# Mutating a minibinder against a bacterial acetyltransferase

The target is a bacterial acetyltransferase: MRLPASPRYLEMHVHVRKAHSDDQIQLFPLVSDFATSFLPDPSAFAKAFVQILQQDDAALLVAVHDSHLVGYCLAFDHFTFYANGRVTWVEEIMVQPALRRKGIGHMLMKEAEAWATTRSSKLVALATRRASEFYARISYAESAIYFRKILE

The starting design is an 82-residue minibinder: PSRAARALQALLDALLRSTGEDNTEVKAALREAIAAVPNPKRRSAVAFILAVFEEIPDVKPHLEGARKVIRTMLDEVLEEDQ

The site is a mostly helical surface of the target, where hydrophobic Ile25, Phe28, Pro42 and Phe45 lie alongside polar Asp22, Gln24 and Gln26. The binder meets it with its third and fourth helices. All structures and binding effects here are model predictions, not experimental findings.

Each step makes one mutation in the current lead, meaning the best design so far, and is judged against it.

## Step 1: p.Ala66Ile

With p.Ala66Ile, engagement with the target likely fades sharply. Ala66, on the binder's helix 4, rests against target Ile25, but with isoleucine here the binder has no reliable modelled placement. A branched side chain probably needs more room than the methyl group it replaces.

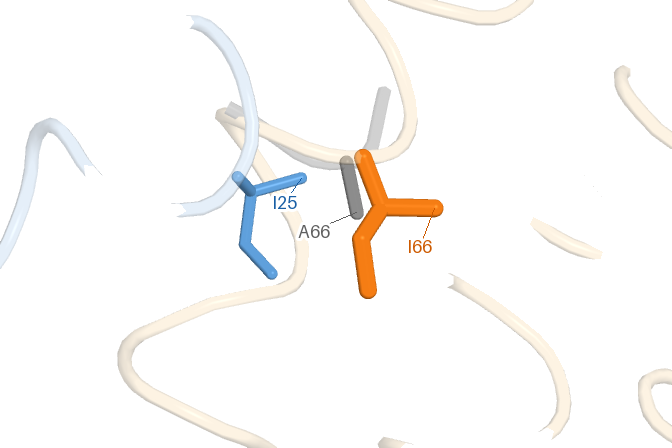
Binder mutation p.Ala66Ile beside target Ile25, with the old side chain gray, the new one orange and the target blue. Throughout, dashed lines are the polar contacts of just the one model drawn; the text follows the consensus of the predictions, so the two can differ.

## Step 2: p.Phe48Trp

For p.Phe48Trp, the prediction is much weaker binding. Phe48, on the binder's helix 3, nestles among target Gln24, Ile25, Phe28, Pro42 and Phe45. The variant cannot be positioned with confidence, which suggests that tryptophan's fused rings are too broad for this pocket.

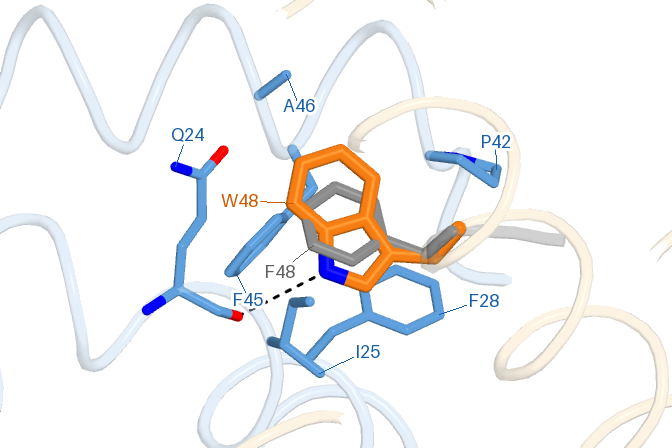
Binder mutation p.Phe48Trp among target Gln24, Ile25, Phe28, Pro42, Phe45 and Ala46.

## Step 3: p.Ser44Asn

Predicted affinity for p.Ser44Asn is improved. Serine, on helix 3, touches target Phe28. Asparagine keeps that contact, reaches target Pro42 and hydrogen bonds to the backbone of target Pro40. Its longer amide side chain plausibly bridges a gap that serine cannot.

Elsewhere, binder Lys41 gains contact with target Leu39, while binder His62 eases away from target Asp22. This variant becomes the current lead.

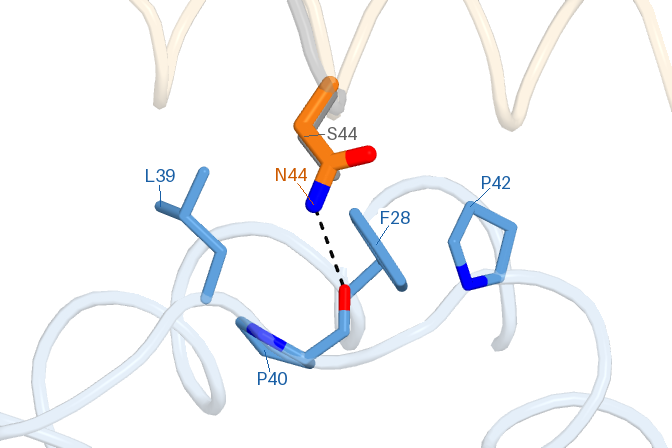
Binder mutation p.Ser44Asn with target Phe28, Leu39, Pro40 and Pro42.

## Step 4: p.Ile49Trp

The p.Ile49Trp variant likely loses much of its hold on the target. Binder Ile49, on helix 3, lies against target Ile25, and the tryptophan version yields no trustworthy complex. A large, rigid ring may be unable to fit where the aliphatic side chains meet.

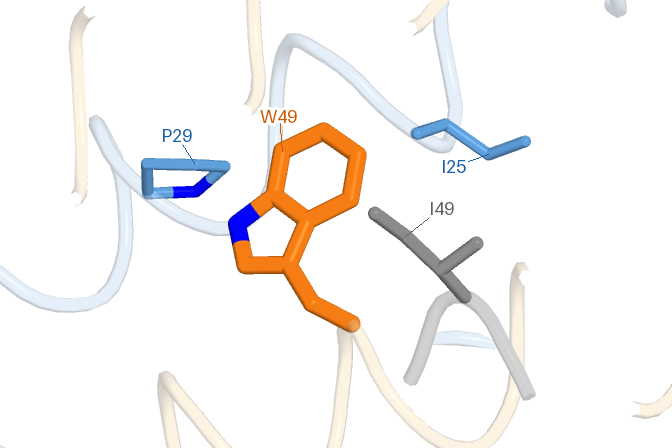
Binder mutation p.Ile49Trp with target Ile25 and Pro29.

## Step 5: p.His62Arg

The predicted call on p.His62Arg is little change in binding. The histidine, on helix 4, only grazes target Ser21, Asp22, Gln24 and Ile25. Arginine forms a salt bridge with Asp22, hydrogen bonds to Gln24 and leans on Ile25. The cost of shedding water and ordering a flexible side chain may cancel these gains, and the current lead keeps histidine.

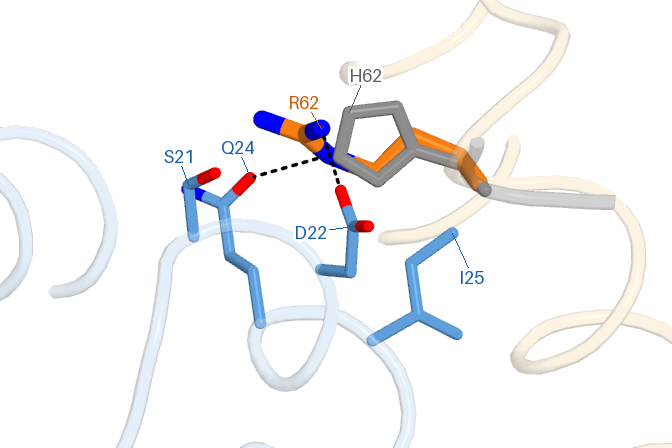
Binder mutation p.His62Arg with target Ser21, Asp22, Gln24 and Ile25.

## Step 6: p.Ala66Pro

Modelled affinity for p.Ala66Pro is severely compromised. Alanine's contact with target Ile25 gives way to an uncertain binding arrangement. Proline lacks the backbone hydrogen that helices use for bonding, so it probably distorts helix 4 where it approaches the target.

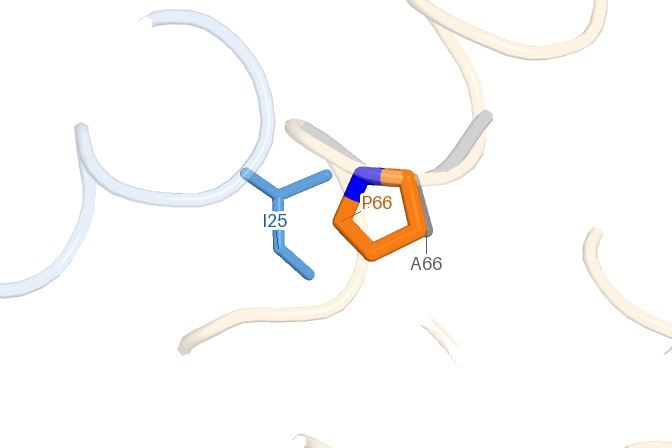
Binder mutation p.Ala66Pro, laid onto the earlier design's pose, beside target Ile25.

## Step 7: p.Lys68Ala

Engagement likely weakens with p.Lys68Ala. From helix 4, lysine stretches along target Gln26, Ser67 and His68, whereas alanine reaches only His68. Binder Ala45 and Phe48 pick up target Phe28 and Ala46, respectively, but apparently do not make up for the lost reach.

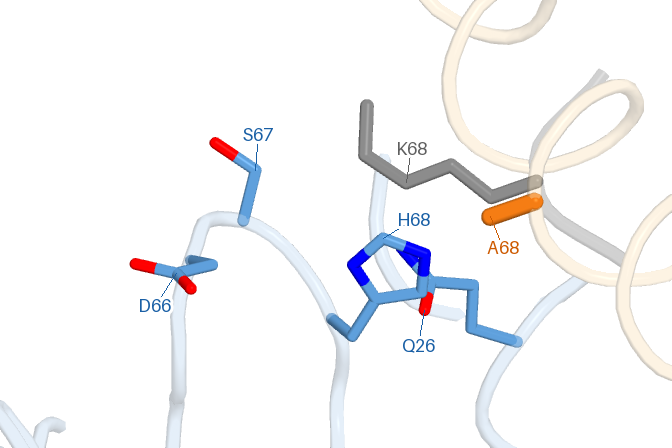
Binder mutation p.Lys68Ala with target Gln26, Asp66, Ser67 and His68.

## Step 8: p.Val52Met

For p.Val52Met, the prediction is reduced binding. Valine, on helix 3, sits against target Ile25, and methionine keeps that contact while adding target Gln24. The contacts alone do not explain the loss, though compact valine may simply be easier to hold in place.

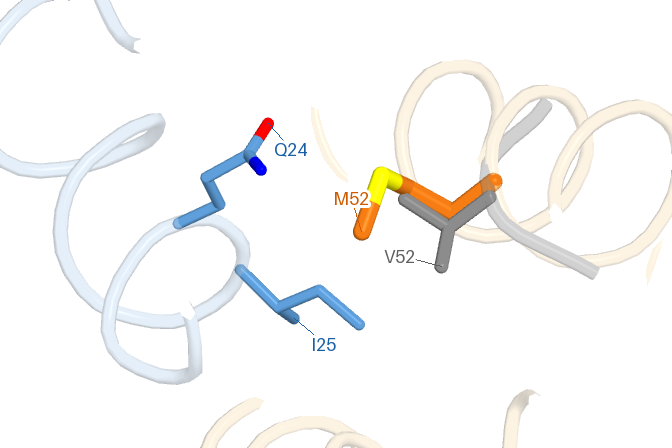
Binder mutation p.Val52Met with target Gln24 and Ile25.

## Step 9: p.Ile49Phe

Expected affinity for p.Ile49Phe is far lower. Phenylalanine touches target Ile25 as isoleucine does, but binder Val69 loses its own contact with that residue. Taken with the tryptophan result, this suggests that aromatic bulk at binder position 49 disturbs the shared fit around target Ile25.

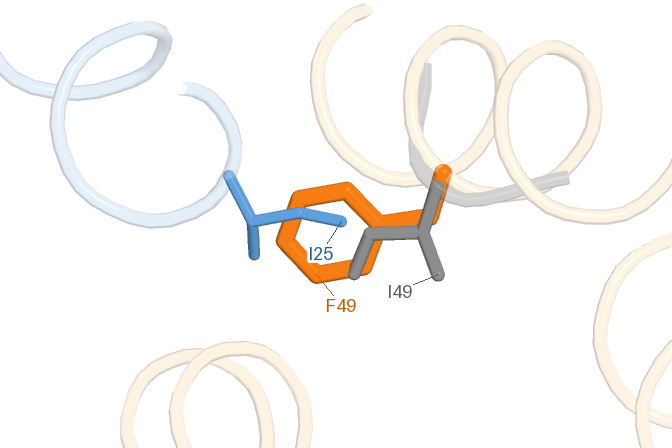
Binder mutation p.Ile49Phe beside target Ile25.

## Step 10: p.Asn44Trp

With p.Asn44Trp, engagement likely falls steeply. Tryptophan lies against target Phe28, Leu39 and Pro40, but gives up asparagine's contact with target Pro42 and its hydrogen bond to the Pro40 backbone. Binder Lys41 also loses target Leu39. Hydrophobic bulk seems a poor substitute for a well-placed polar group beside this loop.

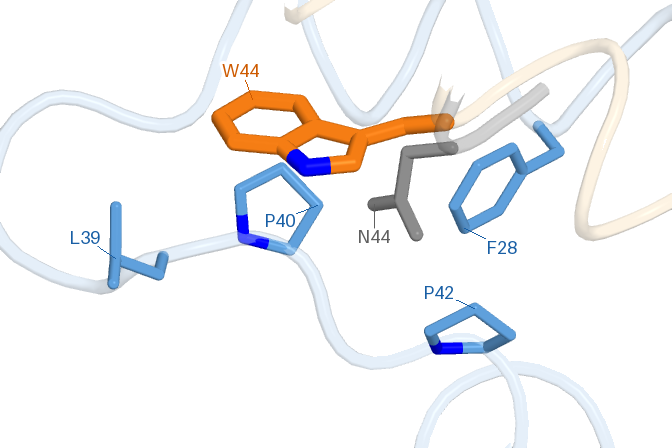
Binder mutation p.Asn44Trp with target Phe28, Leu39, Pro40 and Pro42.

## Step 11: p.Ala51His

The predicted call on p.Ala51His is greatly enhanced binding. Alanine, on helix 3, makes no consistent contact with the target, while histidine reaches target Pro42 and Ser43. Binder Phe48 also gains target Ala46, and binder His62 regains target Asp22.

The ring probably fills unused space at the edge of the interface and may help its neighbours settle. This variant, which also carries Asn44, becomes the current lead.

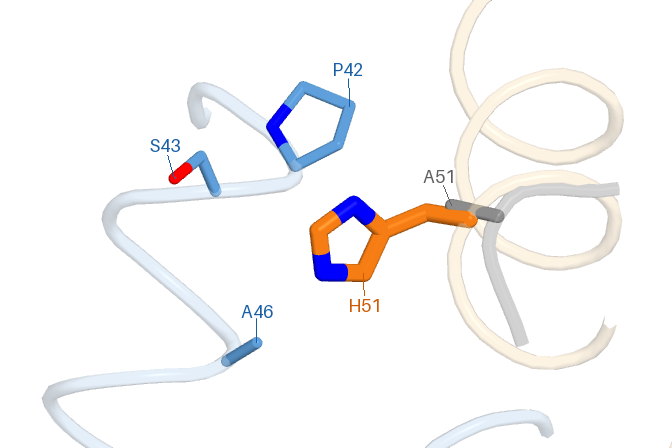
Binder mutation p.Ala51His with target Pro42, Ser43 and Ala46.

## Step 12: p.Val69Ser

Computed affinity for p.Val69Ser is reduced. Valine, on helix 4, covers target Ile25 and Gln26, whereas the smaller, polar serine only brushes Ile25. Binder Lys68 gains a hydrogen bond to the backbone of target Ser67, but the lost hydrophobic packing appears to matter more.

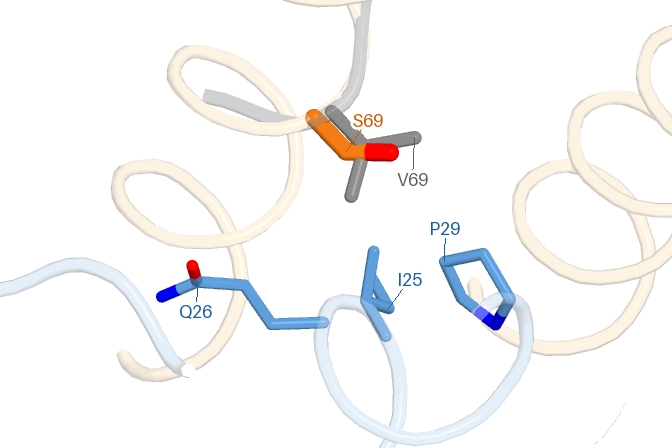
Binder mutation p.Val69Ser with target Ile25, Gln26 and Pro29.

## Step 13: p.Met73Phe

The p.Met73Phe variant's engagement likely remains steady. Methionine, on helix 4, has no lasting target contact, and phenylalanine merely skims target Pro29. Although binder Ala45 gains target Phe28, position 73 seems too peripheral to matter much, and methionine stays.

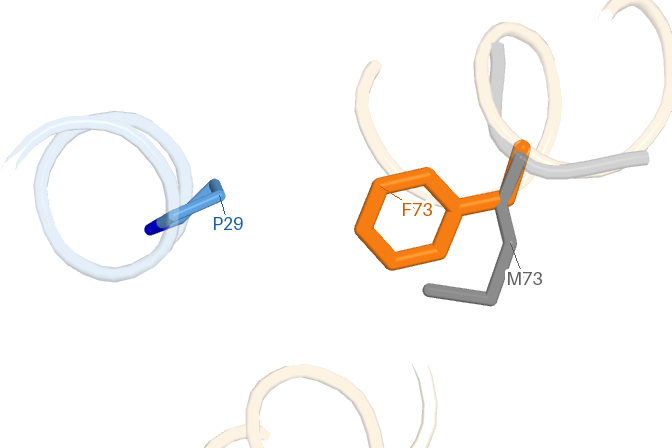
Binder mutation p.Met73Phe near target Pro29.

## Step 14: p.Gly65Ile

For p.Gly65Ile, the prediction is a large loss of binding. Glycine, on helix 4, makes only glancing contact with target Ile25 and Gln26, yet isoleucine leaves the binder without a dependable placement. Having no side chain here may be what lets the helix come close.

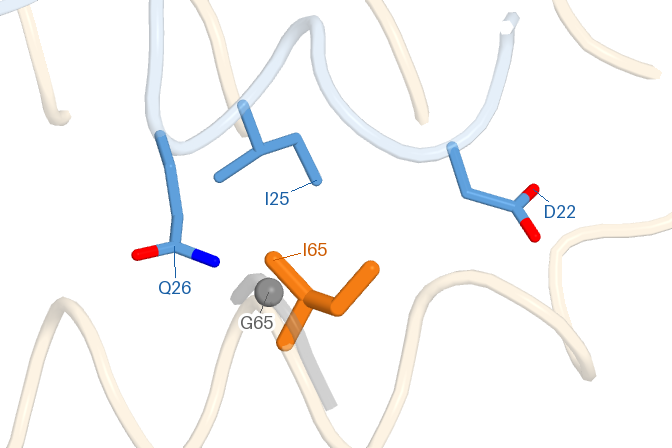
Binder mutation p.Gly65Ile with target Asp22, Ile25 and Gln26.

## Step 15: p.Val52Tyr

Predicted affinity for p.Val52Tyr is badly compromised. Tyrosine contacts target Gln24 and hydrogen bonds to it, but abandons valine's contact with target Ile25. Binder Phe48 loses target Ala46 as well. As with methionine, a longer side chain seems to fit this spot less well than valine.

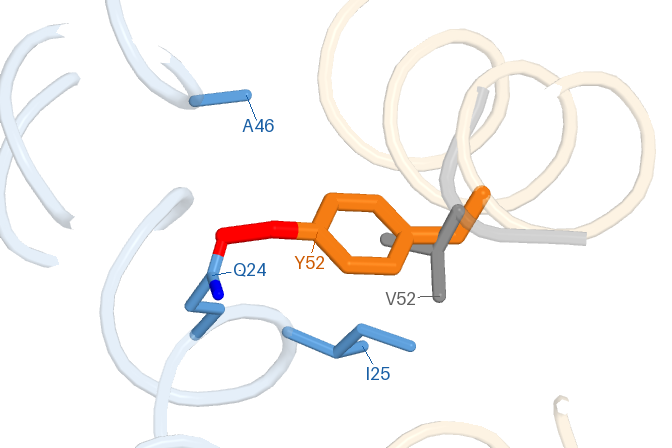
Binder mutation p.Val52Tyr with target Gln24, Ile25 and Ala46.

## Step 16: p.Phe48Tyr

Engagement likely holds about level with p.Phe48Tyr. Tyrosine keeps all of phenylalanine's packing partners and adds a hydrogen bond to target Gln24, while binder His62 loses target Asp22. The pocket appears to accept a single ring with or without a hydroxyl. The current lead retains phenylalanine.

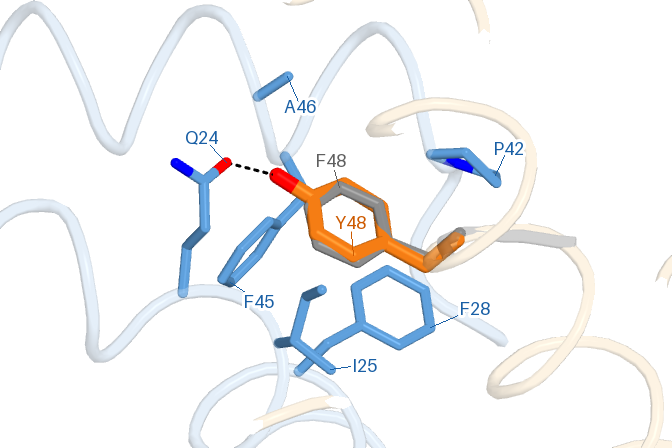
Binder mutation p.Phe48Tyr among target Gln24, Ile25, Phe28, Pro42, Phe45 and Ala46.

## Step 17: p.Ile56Val

The predicted call on p.Ile56Val is essentially no effect on binding. In this binder loop, either residue scarcely reaches target Gln24, so trimming one carbon presumably removes little from the interface. Isoleucine stays.

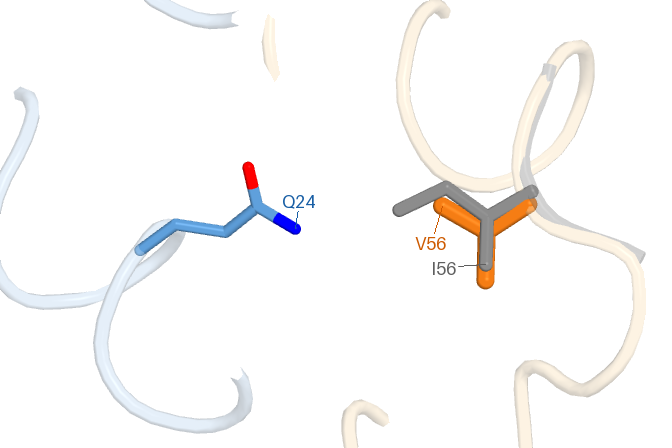
Binder mutation p.Ile56Val near target Gln24.

## Step 18: p.His51Tyr

Modelled affinity for p.His51Tyr is about unaltered. Tyrosine preserves histidine's contacts with target Pro42 and Ser43 and adds target Ala46, which binder Phe48 in turn loses. Either ring seems able to cover this patch, and the current lead keeps histidine.

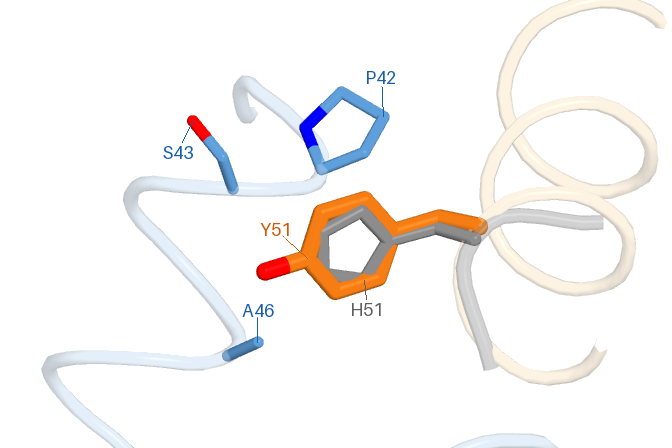
Binder mutation p.His51Tyr with target Pro42, Ser43 and Ala46.

## The resulting design

The best design overall carries p.Ser44Asn and p.Ala51His, and is predicted to bind far better than the start.

Its sequence is: PSRAARALQALLDALLRSTGEDNTEVKAALREAIAAVPNPKRRNAVAFILHVFEEIPDVKPHLEGARKVIRTMLDEVLEEDQ

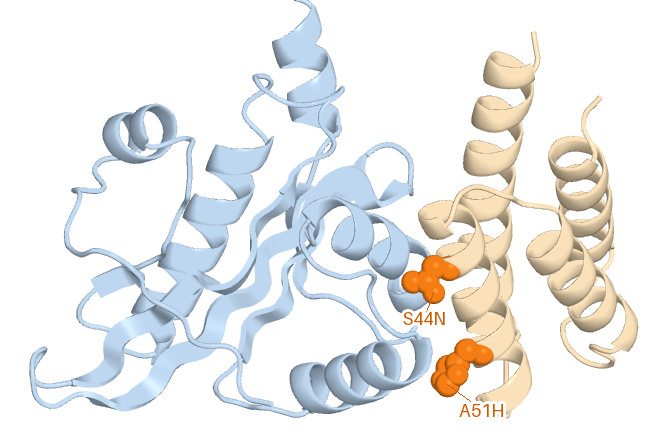
The whole final complex, with the target pale blue, the binder pale orange and the side chains from p.Ser44Asn and p.Ala51His as orange spheres.

## What this target wants from a binder

The predictions favor a close hydrophobic fit around target Ile25, supplied by the binder's aliphatic Ile49, Val52, Ala66 and Val69. Beside it, they favor a single aromatic ring, phenylalanine or tyrosine, at binder position 48, in the pocket lined by target Phe28, Pro42 and Phe45.

Around that core, the preferred binder has asparagine at 44 to hydrogen bond with the backbone of target Pro40, and histidine or tyrosine at 51 to cover target Pro42 and Ser43. A long lysine at 68 reaches target Gln26, Ser67 and His68. The substitutions tried at binder positions 56, 62 and 73 make little predicted difference.

On the binder, the predictions argue against tryptophan at 44 or 48, added bulk at 49, 52, 65 or 66, proline at 66, and shortening 68 or 69. Extra polar bonds to target Asp22 or Gln24 bring no net computed benefit in these variants. The favored approach is to extend contacts where there is room while preserving the tight fit around target Ile25.